Minibinder design against an Arf-GAP domain-containing protein

The target was an Arf-GAP domain-containing protein.

Target sequence: MSDYKQLLLEIQKRPGNRLCFDCSAPNPQWASVSYGIFICLNCSGVHRSFGVHISFVRSISMDKWFDDQIKKMDFGGNEKAKEFFEAQPDYSSNMTTHQKYHSRFATAYRQKVG

Starting binder sequence: PSLRELLEEYAEYDRKKMAVVDRILSLRAAGEGSEEELERLLEESQRYAEKADEVAAQLLARFTDEEIDEFKANN

Every structure and binding outcome described here was predicted by computation rather than measured.

The first candidate carried D65->E in the binder's third helix, where D65 lay against target H53 and formed a salt bridge with target R110. The predicted binding outcome, relative to the starting design, was a loss. The candidate could not be placed reliably on the target, so its contacts were unknown. Glutamate keeps the charge but adds a methylene, which may have carried the carboxylate past the spot that suited both partners. The starting design remained the incumbent, the best design so far.

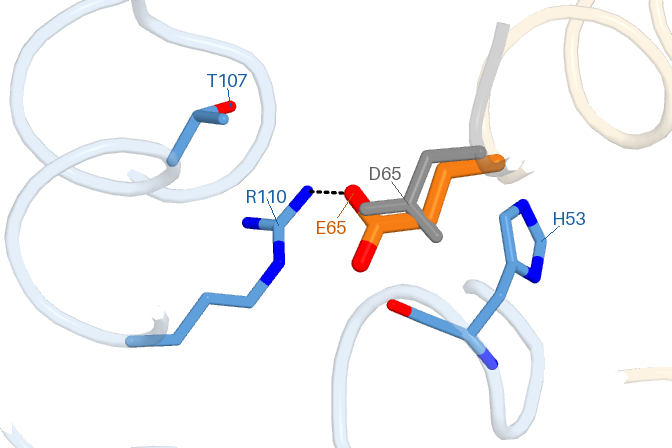
Binder mutation D65->E near target H53, T107 and R110, with the old side chain in gray, the new one in orange and target residues in blue. Here and below, any dashes link polar atoms that lie close in one sampled model; the description keeps to bonds found in a majority of the models.

The next mutation was I68->W, also in the third helix, where I68 rested on target H53. In this model, it appeared to leave the binder worse at binding the target. No dependable bound arrangement emerged. An indole is much larger than isoleucine and may not have fitted beside a histidine already surrounded by binder side chains. I68 stayed.

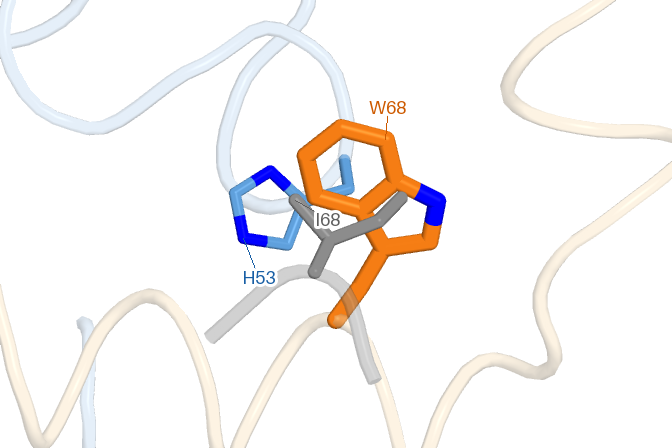
I68->W beside target H53, with the candidate laid onto the earlier design's pose.

In the binder's second helix, A56->L replaced an alanine that packed against target V52. Predicted affinity stood below that of the incumbent. The position of the binder became uncertain. The likely explanation was lack of room: alanine lets a helix approach its partner closely, and a larger side chain could hold the two apart. A56 was retained.

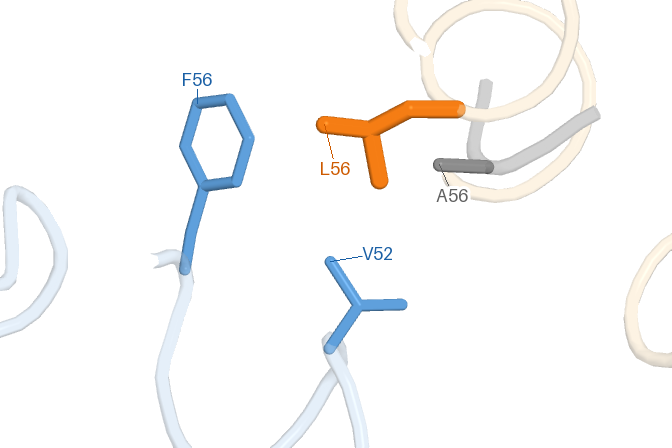
A56->L with target V52 and F56.

I24->M changed a residue in the binder's first helix that packed against target M62. Once it was made, the binder was expected to grip the target more tightly than the incumbent did. M24 still packed against target M62, while neighboring binder residue L25 lost its contact there. The contacts did not clearly explain the gain, though a flexible side chain without isoleucine's beta branch may have settled more easily into the helix. This candidate became the incumbent.

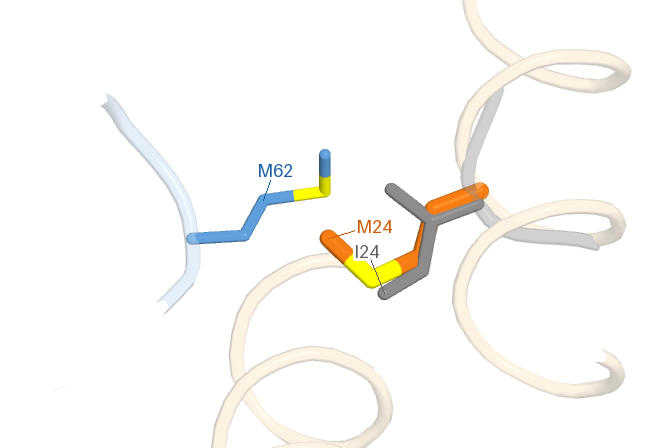
I24->M next to target M62.

M18->L altered a first-helix methionine that lay across target W30 and R48. With this mutation, the binder was predicted to bind much less tightly. The model found no trustworthy placement for it. Leucine is similarly hydrophobic but shorter and branched, so it probably could not follow both the tryptophan ring and the arginine side chain as methionine did. M18 was kept.

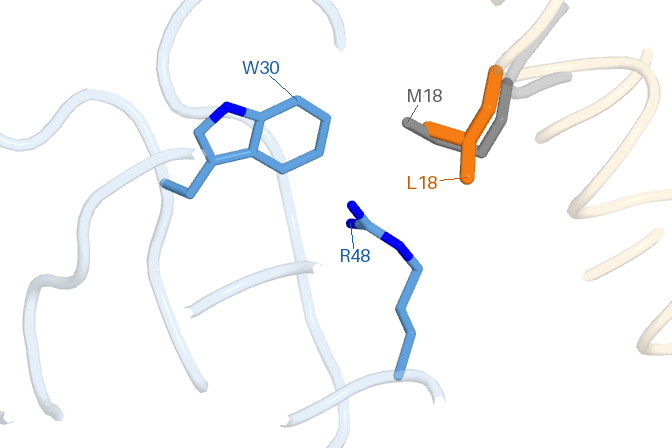
M18->L with target W30 and R48.

A73->R was made near the end of the binder's third helix, where A73 had no steady contact with the target. Against the incumbent, the computed binding outcome was a loss. The bound pose was uncertain, and with no contact to lose at this position, the interface offered no explanation. The mutation was dropped.

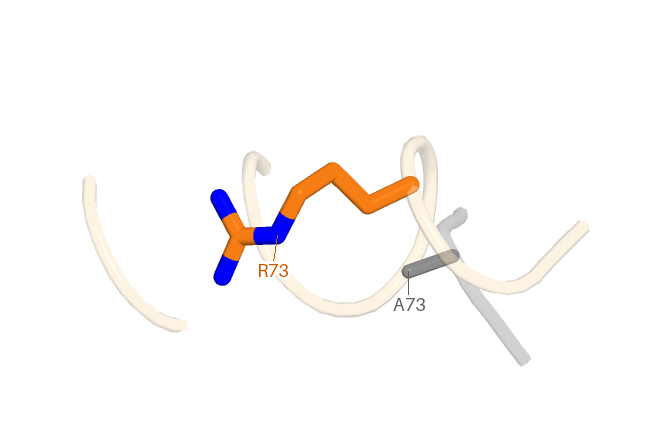
A73->R, with no target residue close enough to be drawn.

K17->Y replaced a first-helix lysine that formed a salt bridge with target D63 while sitting close to the like charges of target R48 and R58. The modelled binder came out far worse at binding the target. It had no reliable docked position. Tyrosine would remove any repulsion from the arginines, but it would also give up the salt bridge and put a rigid ring among charged groups, and those costs presumably dominated. K17 stayed.

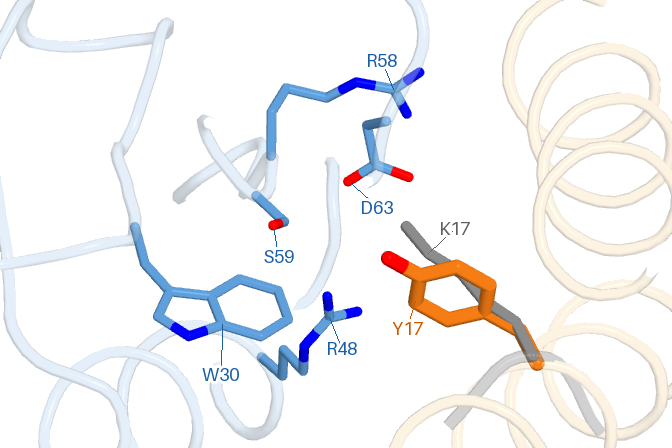
K17->Y among target W30, R48, R58, S59 and D63, with the candidate laid onto the earlier design's pose.

M18->I returned to the binder methionine that spanned target W30 and R48. Predicted affinity stood far below the incumbent's. No convincing pose was obtained. Isoleucine, like leucine, is branched and has less reach than methionine, which suggested that the site depended on length and flexibility as well as hydrophobicity. M18 was again retained.

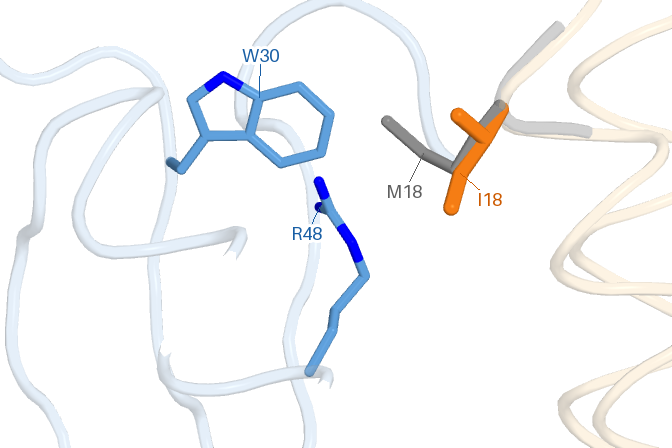
M18->I with target W30 and R48.

M24->R changed the binder methionine introduced earlier, which packed against target M62. With arginine in place, the binder was expected to grip the target far more tightly than the incumbent did. R24 only grazed target M62 and had no salt bridge to the target, so the contacts did not account for the gain. Both methionine and arginine are long, flexible and more comfortable in a helix than isoleucine, so the benefit may have lain partly within the binder itself. This candidate became the incumbent.

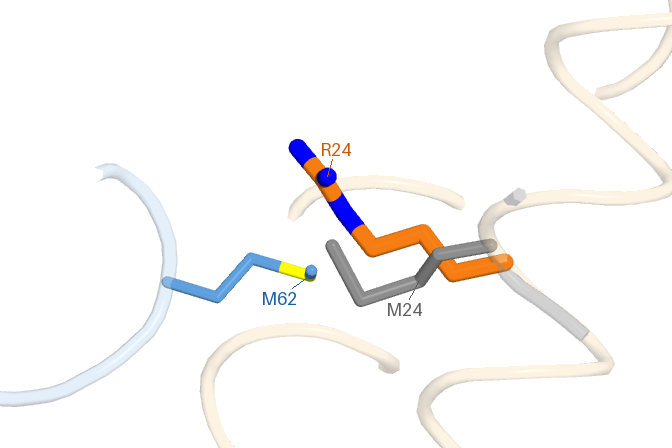
M24->R next to target M62.

M18->L was then tried in the binder carrying R24, where M18 still contacted target W30 and R48. The candidate appeared, in the prediction, to bind much less tightly. This time its contacts could be read: L18 kept target R48 but no longer packed against target W30. That supported the inference that methionine's reach to the tryptophan was what the branched residues lacked. The incumbent was unchanged.

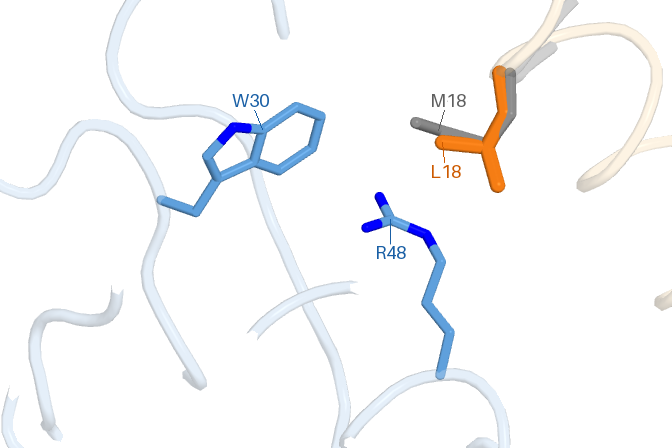
M18->L in the R24 binder, with target W30 and R48.

D69->E lengthened a third-helix residue that hydrogen-bonded to target H53. The predicted binding outcome, compared with the incumbent, was a gain. E69 kept the hydrogen bond and also packed against the histidine. Meanwhile binder K72 stopped packing against target H53 and gained a hydrogen bond to the backbone of target F50. The extra methylene probably let the acid lie along the ring while still bonding to it, and the change at K72 may have contributed. The same substitution had fared worse at binder position 65, so the preferred length of an acid seemed to depend on its site. This candidate became the incumbent.

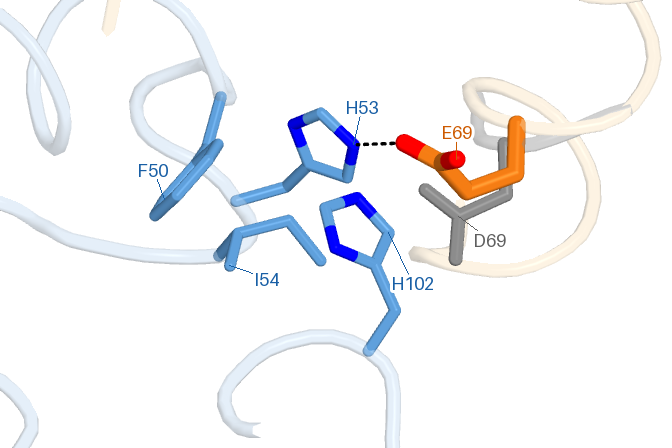
D69->E with target F50, H53, I54 and H102.

V21->W replaced a first-helix valine that packed against target W30 and M62. In this model, it appeared to leave the binder far worse at binding the target. W21 kept those contacts and reached target L41 as well. Touching more of the target did not mean fitting it better, and the bulky ring may have strained the surrounding packing. V21 was kept.

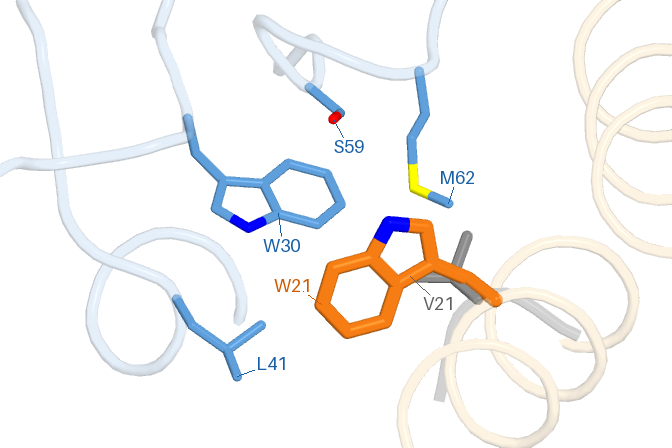
V21->W among target W30, L41, S59 and M62.

F71->Y added a hydroxyl to a third-helix residue that made no consistent contact with the target. Predicted affinity stood about level with the incumbent's. Y71 did not engage the target either, so the hydroxyl apparently had nothing to contribute to the interface. F71 stayed.

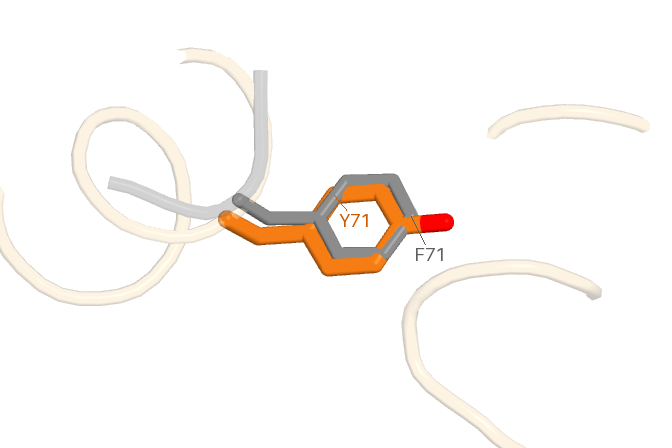
F71->Y, with no target residue close enough to be drawn.

L60->H changed a second-helix leucine that packed against target H53. After this mutation, the binder was expected to grip the target far more loosely than the incumbent did. H60 made only glancing contact with target V52 and H53. A flat, polar imidazole was probably a poor substitute for the nonpolar surface that leucine presented to this loop. L60 was retained.

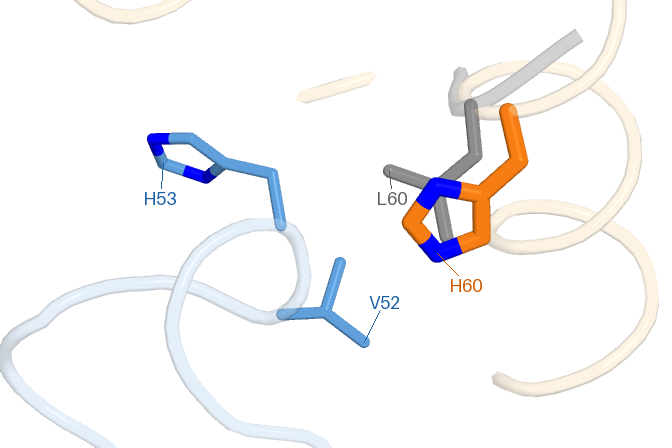
L60->H with target V52 and H53.

K17->Y was tested in the binder carrying R24 and E69, where K17 still paired with target D63 near target R48 and R58. With tyrosine there, the binder was predicted to bind much less tightly. As before, it could not be docked with any certainty. The repeat suggested that lysine suited this charged patch despite its positive neighbors, and K17 stayed.

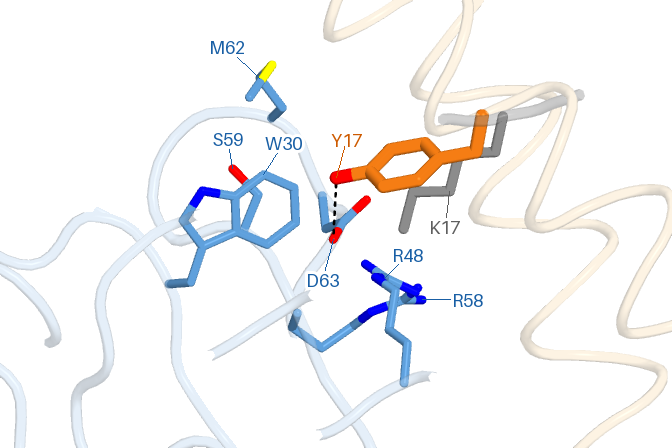
K17->Y among target W30, R48, R58, S59, M62 and D63.

A56->Y replaced the second-helix alanine that sat against target V52. The computed binding outcome, relative to the incumbent, was a large loss. No well-defined complex was predicted. Together with the leucine result, this pointed to a tight space that admitted only a small side chain. A56 was kept.

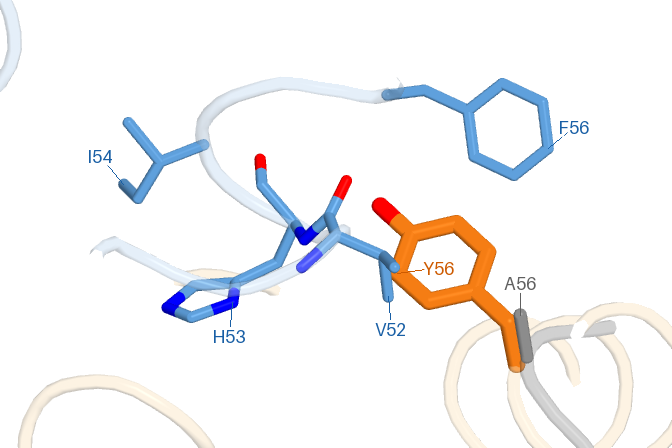
A56->Y near target V52, H53, I54 and F56, with the candidate laid onto the earlier design's pose.

A73->R was tried in the binder carrying R24 and E69, where A73 still had no steady target contact. In this model, it appeared to leave the binder no better or worse at binding the target. R73 formed no lasting contact either. The contacts did not explain why the same mutation had been a loss earlier, but it helped in neither background and was not carried forward.

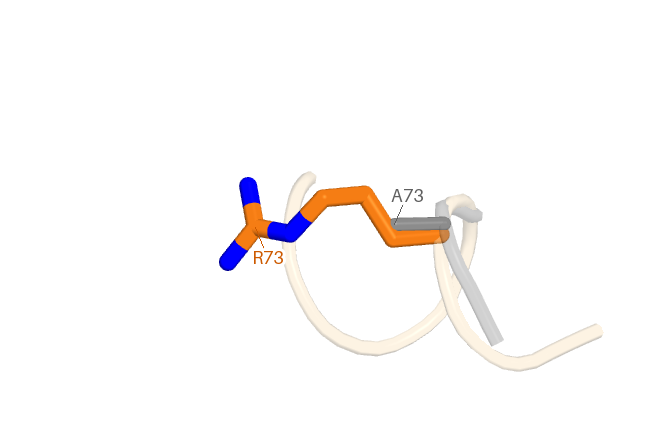
A73->R in the R24 and E69 binder, with no target residue close enough to be drawn.

The best design overall differed from the start by I24->R, reached by way of methionine, and D69->E. It was predicted to bind far better than the starting design, and its interface was modelled with confidence.

Final binder sequence: PSLRELLEEYAEYDRKKMAVVDRRLSLRAAGEGSEEELERLLEESQRYAEKADEVAAQLLARFTDEEIEEFKANN

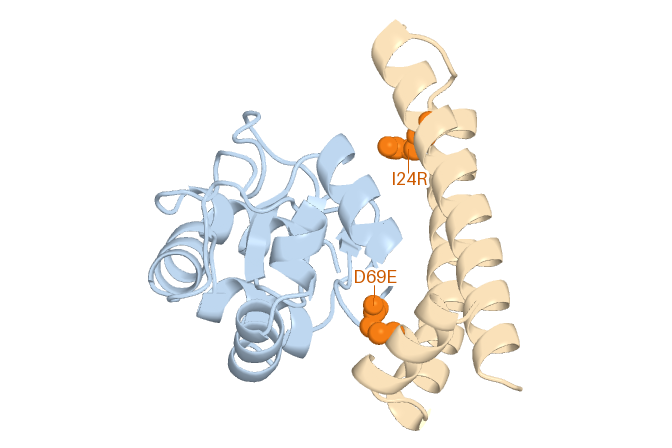
The final complex, with the target in pale blue, the binder in pale orange and the side chains that differ from the start as orange spheres.

The predictions favored a binder that fitted closely against two parts of this target. At target W30, R48 and M62, they favored a long, unbranched methionine at binder position 18 and a compact valine at 21. Binder L42 and Q46 also met target M62, by packing and by a backbone hydrogen bond, though neither was varied. Position 24 did best with arginine, for reasons the contacts left open. Nearby, binder K17 paired with target D63, and the untested binder acids D14 and D53 paired with target R48 and R58.

At the target loop bearing V52 and H53, the predictions favored a small alanine at binder position 56 and aliphatic side chains at 60 and 68. They preferred the shorter aspartate at 65, which bridged to target R110, and the longer glutamate at 69, which bonded to target H53, with binder K72 reaching the backbone of target F50. They disfavored added bulk at binder positions 21, 56 and 68, branched residues at 18, histidine at 60 and tyrosine in place of the lysine at 17. Mutations at binder positions 71 and 73, which had no steady hold on the target, brought no predicted benefit.